# A Nanobody Against an FxLYD Domain-Containing Protein

The target is an FxLYD domain-containing protein from *Ralstonia pseudosolanacearum*.

Target sequence: MRYQHAIVAIAAATSLCTAHAQVANLPVTDVTLVMTPAGLPAVQGTLHNNTGQKTRQIFITFALLDAAGAQLGITMASTTALEAGQSWRFEAMSPYRDVATAKLVEVKAY

Starting nanobody, numbered sequentially like the target: QVQLQESGGGLVMTGGSLRLSCAVSGRLHPNSAIAWFRQAPGKEREFVSGMMVYYGYTYSADSVKDRFTISRDKTKNTVYLQMNSLKPEDTAVYYCAAGRLLGFSDLLNPENYDYWGQGTQVTVSS

The predicted pose of the binder on its target:
Amino acid sequence: MRYQHAIVAIAAATSLCTAHAQVANLPVTDVTLVMTPAGLPAVQGTLHNNTGQKTRQIFITFALLDAAGAQLGITMASTTALEAGQSWRFEAMSPYRDVATAKLVEVKAY
Amino acid sequence: QVQLQESGGGLVMTGGSLRLSCAVSGRLHPNSAIAWFRQAPGKEREFVSGMMVYYGYTYSADSVKDRFTISRDKTKNTVYLQMNSLKPEDTAVYYCAAGRLLGFSDLLNPENYDYWGQGTQVTVSS
Repeated sequence: MRYQHAIVAIAAATSLCTAHAQVANLPVTDVTLVMTPAGLPAVQGTLHNNTGQKTRQIFITFALLDAAGAQLGITMASTTALEAGQSWRFEAMSPYRDVATAKLVEVKAY
Repeated sequence: QVQLQESGGGLVMTGGSLRLSCAVSGRLHPNSAIAWFRQAPGKEREFVSGMMVYYGYTYSADSVKDRFTISRDKTKNTVYLQMNSLKPEDTAVYYCAAGRLLGFSDLLNPENYDYWGQGTQVTVSS
């Protein structure tokens, strides 16, 4: 399985718990929620291109939840190219201040 | 309440260019997208190009990705579609739409958009 839509906090995605069609060879690891100097949260992590091919556009989406577990909205990160075997350290800045958790929802490559 | 008004359509020869404008009235949610859709006679409405407003990330359909560019002027609250190298197949009514998205996959589906403009006709002649 999967693997893999992110757990409510920090998750390692490279164990054989497996995620699904859009992410089979695009694992996301080392996901953390941090407070930036600007006072807005950001989701940081690493995406690995294990597809064996150069990718074109990748979009990563996280759901952002408040302390009560209600969804405030989403944040996203995107890149336009990632070589085979390359890793991308991303930061997805939240437009919301009161984020308690982030949950990986979607990785799409085109 | 959000209102959208398209302009910039018209008649142009194959190989020509047009720039469409979408003027936005009202406030957009931070997770809002603005997208251009088009509908040719007898066909279903199809996604052309869209933008995640807060982040500025864009995506365009494969059929137009090397010819059309979506952009935004925040000071005028206006989104543009620059259309270059136009073909007769691009003839359609073009619509600007806005909606709040819960993921990138929602960008492509017209049912995820709550606000629509009236449309502007683009006609490309040979």

All structures and outcomes here are computed, and none has been confirmed by experiment.

## Design 1: Y57R

The starting nanobody is the first incumbent. Its Y57, in CDR2, packs against target M76, A77 and S78. Against the target, Y57R is a large predicted regression. The variant has no reliable docked pose, but a flexible, charged arginine probably suits this uncharged stretch of strand poorly.

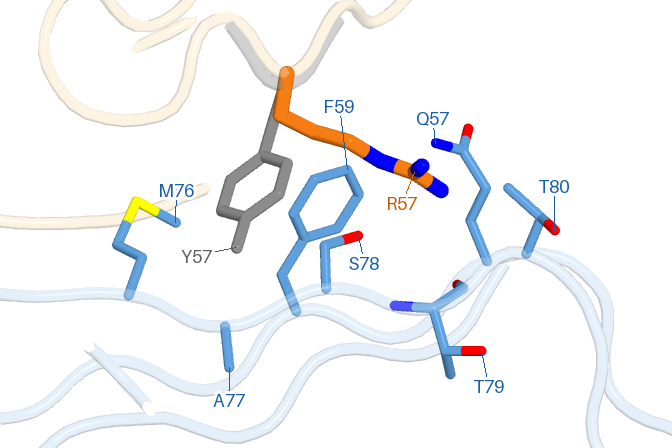
Y57R (old side chain gray, new orange) is laid onto the incumbent's pose near target M76, A77 and S78 (blue). Here and below, any dashes link polar atoms that lie close in one sampled model; the text goes by what most predictions agree on, which may be fewer bonds.

## Design 2: R100Y, F104Q

In CDR3, R100 hydrogen-bonds to the backbone of target L72. Binder F104 lies against target F59, M76, K108 and Y110, and its backbone bonds to E106. With R100Y and F104Q installed, the nanobody is expected to be a far inferior binder. No dependable pose emerges. A polar glutamine may be a poor substitute for the ring, although the two mutations cannot be separated.

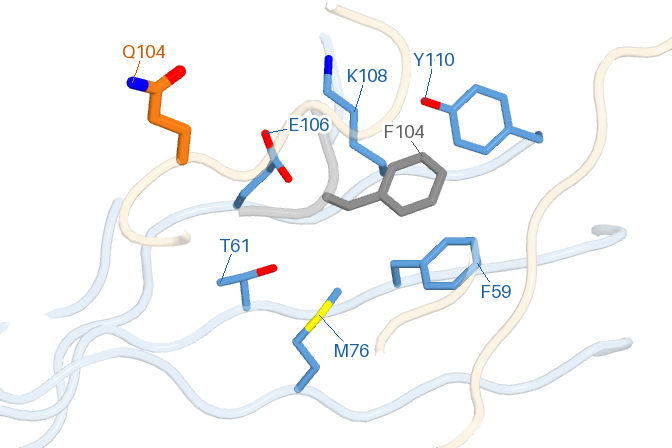
F104Q is overlaid on the incumbent's pose among target F59, M76, K108 and Y110.

## Design 3: N31G, L101F

N31 in CDR1 packs against target I74 and Y96, hydrogen-bonding to Y96 and to the I74 backbone. L101 in CDR3 only grazes I74. Carrying N31G and L101F, the binder forms a much weaker predicted interaction than the incumbent does, and its placement is uncertain. Glycine cannot supply asparagine's side-chain bonds, but the change at 101 could also be responsible.

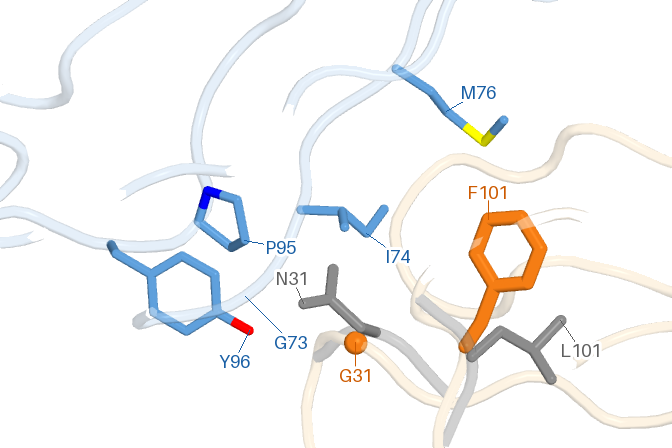
N31G and L101F are shown with target I74, M76 and Y96.

## Design 4: Y55K, T58F, R100K, F104S

In CDR2, Y55 hydrogen-bonds to target T75 and packs against T75 and M76, while the T58 backbone bonds to target Q57. In CDR3, R100 bonds to target L72 and F104 covers the patch around target F59. Together, Y55K, T58F, R100K and F104S mark a steep predicted decline. The model cannot place this binder with confidence. Losing two interface rings is a plausible cause, though no single mutation can be blamed.

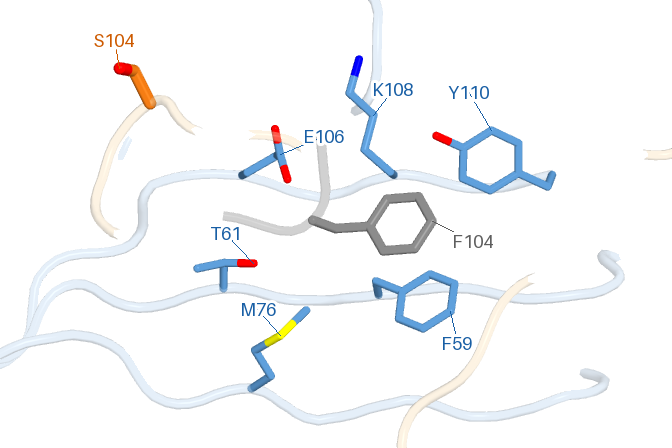
F104S is superimposed on the incumbent's pose beside target F59, M76 and Y110.

## Design 5: Y54Q, F104V

Y54 in CDR2 rests on target P95, and F104 lies against target F59, M76, K108 and Y110. With Y54Q and F104V in place, the nanobody is predicted to be a much poorer binder. Its pose is again unresolved. Valine keeps position 104 nonpolar but has less reach, and glutamine offers proline no ring to stack against, so either loss may matter.

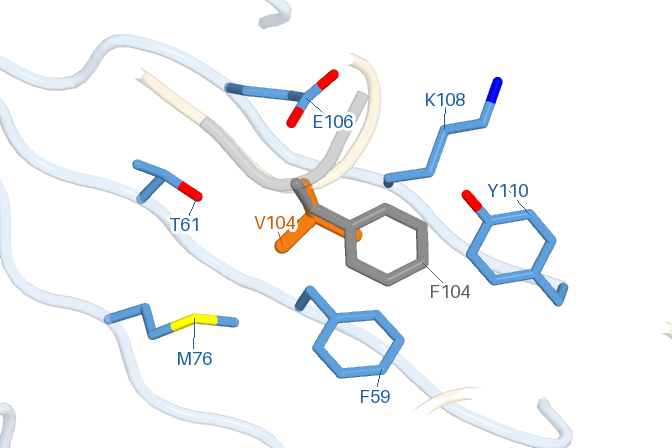
F104V appears with target F59, M76, K108 and Y110.

## Design 6: Y59N, R100K

The binder's Y59, in CDR2, packs against target F59 and Y110, and R100 bonds to the target's L72 backbone. Carrying Y59N and R100K, the binder makes a far weaker computed interaction than the incumbent, with no trustworthy pose. Lysine preserves the charge at 100, whereas asparagine gives up an aromatic contact. That makes Y59N the likelier, though unproven, cause.

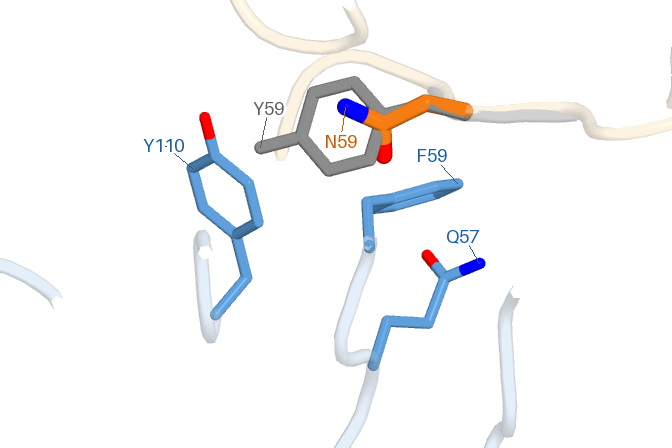
Y59N is laid onto the incumbent's pose near target Q57, F59 and Y110.

## Design 7: Y55V

Binder Y55 packs against target T75 and M76 and hydrogen-bonds to T75. Y55V brings essentially no predicted change from the incumbent, which stays. Valine only brushes target T75, M76 and M93. Binder Y54 gains a hydrogen bond to the target's S94 backbone, while binder S105 loses its backbone bond to target E106. The tyrosine at 55 appears dispensable, perhaps because the surrounding contacts adjust.

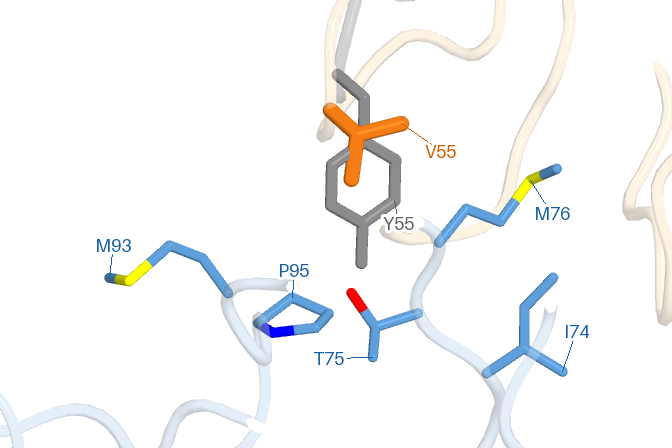
Y55V is shown beside target T75, M76 and M93.

## Design 8: M52V

M52 in CDR2 packs against target M76. With M52V installed, the nanobody is expected to be a superior binder, and it becomes the incumbent. Valine touches the same methionine, so the contacts do not explain the gain. A short, branched side chain may provide that packing with less flexibility to lose on binding.

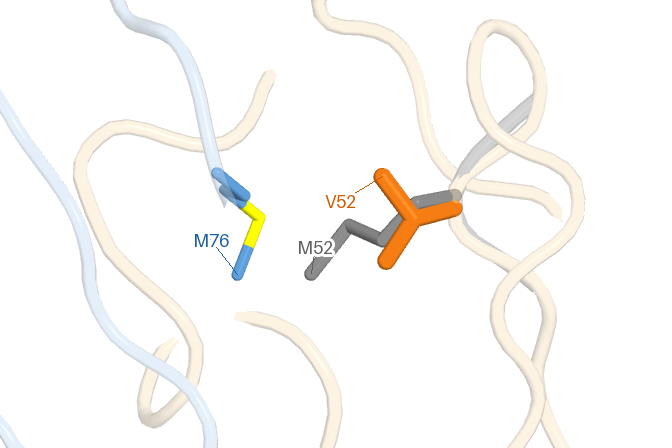
M52V is shown with target M76.

## Design 9: T58N, L102Y, F104M, S105N

Binder T58 makes a backbone bond to target Q57, and L102 skims target T61, Q71, I74 and V105. Binder F104 covers the patch around target F59, while S105 bonds to target E106 through both backbone and side chain. Carrying T58N, L102Y, F104M and S105N, the binder is predicted to interact much more weakly than the incumbent. No convincing pose is found. Disturbing both CDR3 residues that bond to E106 may be costly, but the other mutations could contribute.

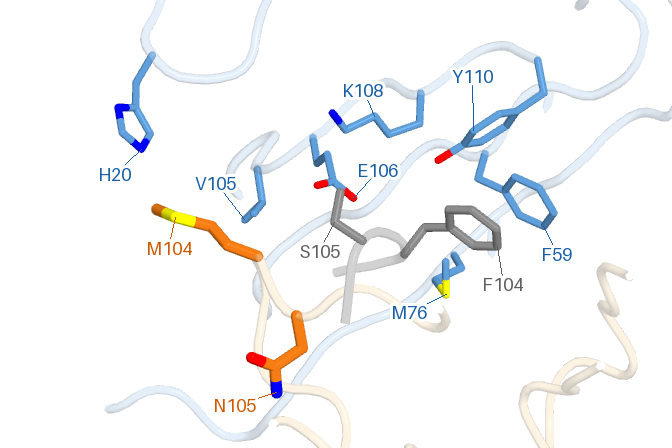
F104M and S105N are overlaid on the incumbent's pose near target F59, E106 and Y110.

## Design 10: H29F, G103Y

H29 in CDR1 packs against target Y96, and G103 in CDR3 lightly touches target T61, I74 and E106. The pair H29F and G103Y is a predicted regression from the incumbent.

Y103 packs against target V105 and E106, and binder Y55, Y57 and F104 gain hydrogen bonds to target I74, M76 and T61, respectively. However, F29 finds no lasting contact, and binder N31 loses both hydrogen bonds and its packing on Y96. The loosening of CDR1 seems to outweigh the gains, whichever mutation causes it.

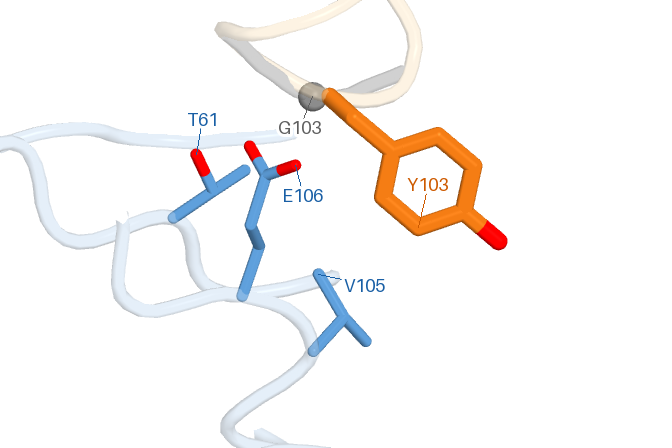
G103Y appears beside target T61, V105 and E106.

## Design 11: Y54W, Y55F, Y57I, L102R

Binder Y54 rests on target P95, and Y57 on target M76, A77 and S78. In this incumbent, Y55 packs against target T75 and M76 and bonds to T75 and the M93 backbone. L102 makes only glancing contacts. With Y54W, Y55F, Y57I and L102R installed, the nanobody is predicted to be a better binder, and all four are carried forward.

W54 spreads across target L40, M93, S94 and P95. F55 gives up the hydrogen bonds and packs against T75 and P95. I57 keeps tyrosine's partners and adds target F59, while R102 remains peripheral. Broader nonpolar packing by CDR2 is the likely benefit, though the credit belongs to the group.

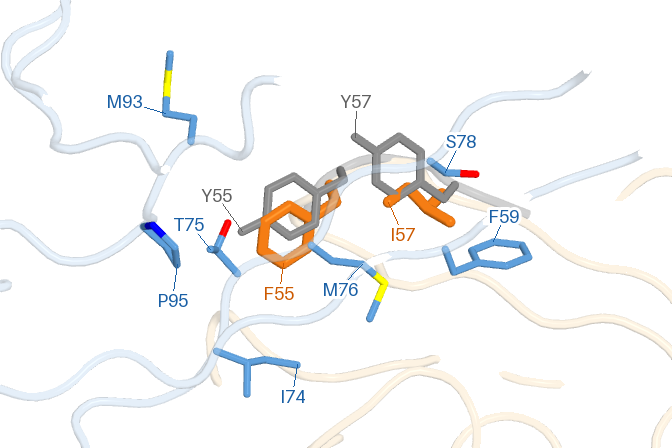
Y55F and Y57I are shown with target F59, T75, M76, S78 and P95.

## Design 12: P30W

P30 in CDR1 sits against target P95 and Y96. Carrying P30W, the binder forms a far weaker modelled interaction than the incumbent. Tryptophan keeps both partners, adds target G73 and I74, and hydrogen-bonds to Y96. Yet binder H29 and N31 lose their packing on Y96, and N31 loses its bond to it. The bulky ring probably displaces its neighbors, and the loop may also miss proline's rigidity.

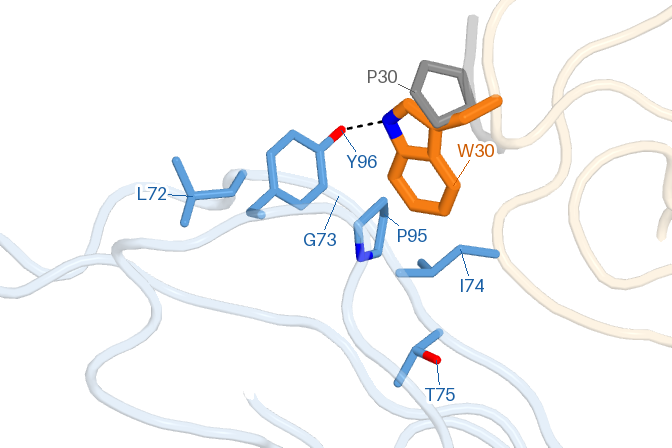
P30W appears with target G73, I74, P95 and Y96.

## Design 13: F55M, I57V, R100Y, F104W

Binder F55 packs against target T75 and P95, and I57 against target F59, M76, A77 and S78. R100 bonds to target L72, and F104 lies against target F59, M76, K108 and Y110. The combination of F55M, I57V, R100Y and F104W is a large predicted step back.

W104 keeps the old contacts and adds a hydrogen bond to Y110. However, M55 shifts to M76 and A77, V57 retains only F59 and S78, and Y100 merely grazes target G73. Binder H29 also leaves target Y96, and W54 leaves target L40. These scattered losses probably outweigh the new bond.

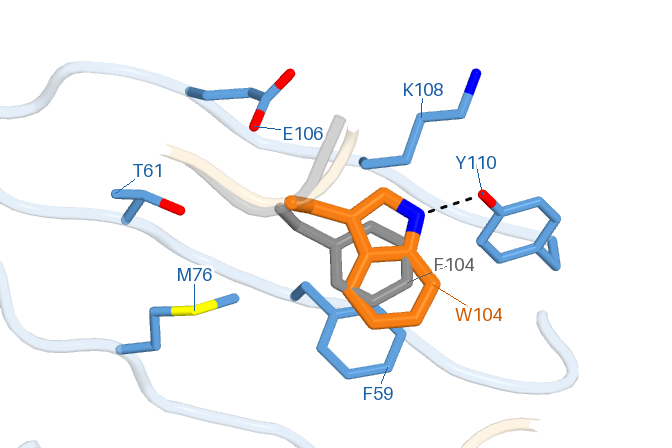
F104W is shown among target F59, M76, E106, K108 and Y110.

## Design 14: L101G

Binder L101 makes only a faint contact with target I74. With L101G installed, the nanobody is expected to be a far inferior binder. Glycine grazes the same residue, so the contacts offer no explanation. Leucine may support the shape of CDR3, which glycine would leave more flexible.

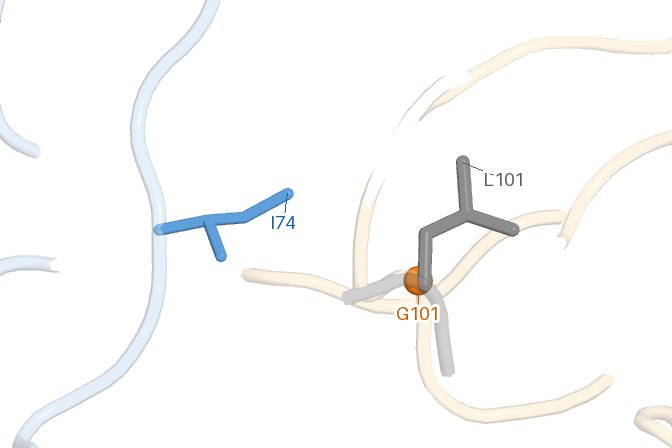
L101G is shown beside target I74.

## Design 15: H29N, T58I, Y59F, L101H

Binder H29 packs against target Y96, T58 makes its backbone bond to target Q57, Y59 lies against target F59 and Y110, and L101 grazes target I74. Carrying H29N, T58I, Y59F and L101H, the binder has a much weaker predicted interaction than the incumbent.

The new residues at 58 and 59 preserve their contacts, and H101 brushes target I74 and M76. N29 has no stable partner, binder N31 stops packing on Y96, and W54 loses target L40. The loosened CDR1 or the missing leucine could each account for the decline.

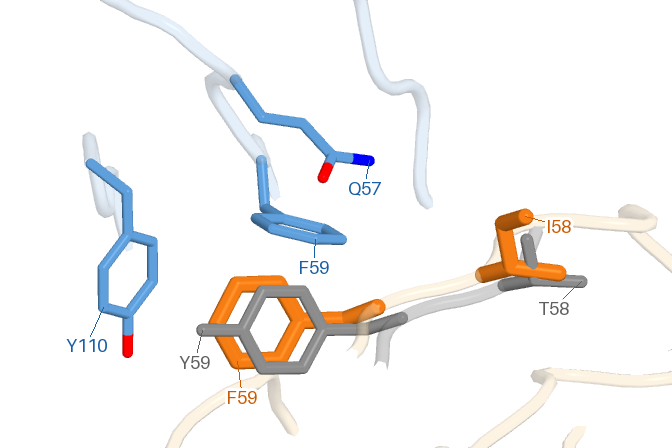
Y59F and T58I appear with target Q57, F59 and Y110.

## Design 16: S32A, G103A

S32 in CDR1 has no persistent target contact, and G103 lightly touches target T61, I74, M76 and E106. Together, S32A and G103A are a predicted improvement on the incumbent, and both are kept. A103 packs against E106, A32 still has no lasting contact, and binder H29 leaves target Y96. A methyl group at 103 may fill a small gap and stiffen CDR3, although S32A could help indirectly.

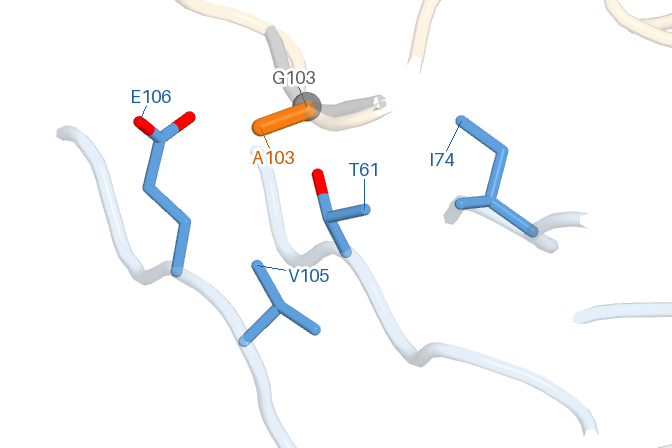
G103A is shown with target T61, I74, V105 and E106.

## What the Target Favors

Design 16 is the best overall, carrying S32A, M52V, Y54W, Y55F, Y57I, L102R and G103A. It is predicted to bind far better than the starting nanobody, with a confidently modelled interface.

Final sequence: QVQLQESGGGLVMTGGSLRLSCAVSGRLHPNAAIAWFRQAPGKEREFVSGMVVWFGITYSADSVKDRFTISRDKTKNTVYLQMNSLKPEDTAVYYCAAGRLRAFSDLLNPENYDYWGQGTQVTVSS

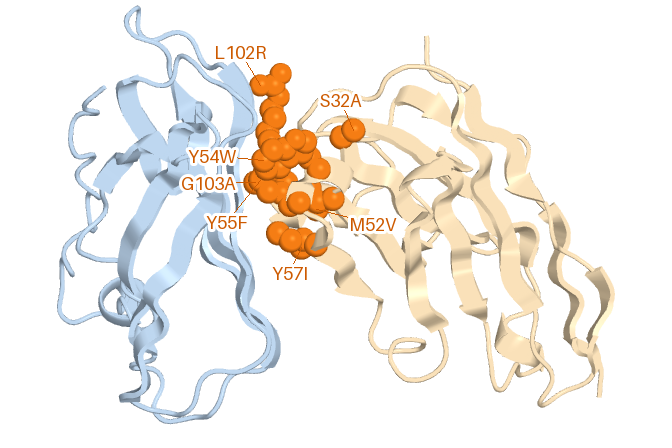
The final complex shows the target in pale blue and the binder in pale orange, with mutated side chains as orange spheres.

The predictions favor nonpolar CDR2 side chains across the target's strands and adjoining loop. These include valine at 52 against target M76, a broad ring at 54 over L40 and M93 to P95, and isoleucine at 57 spanning F59 and M76 to S78. Position 55 accepts valine or phenylalanine and appears to need no hydrogen bond. The binder's T58 backbone bonds to target Q57, and its aromatic Y59 meets target F59 and Y110.

In CDR3, the predictions favor a small alanine at 103, phenylalanine at 104 against target F59, M76 and Y110, and serine at 105 bonded to target E106. Every design that replaces F104 fares far worse, though each has other mutations too. In CDR1, compact P30 and hydrogen-bonding N31 hold the target surface around I74, P95 and Y96.

The clearest things to avoid are arginine at 57, tryptophan at 30 and glycine at 101, each a large predicted loss on its own. Added contacts tend not to pay when they pull N31 away from target Y96, and a residue with little target contact, such as L101, may still be worth keeping.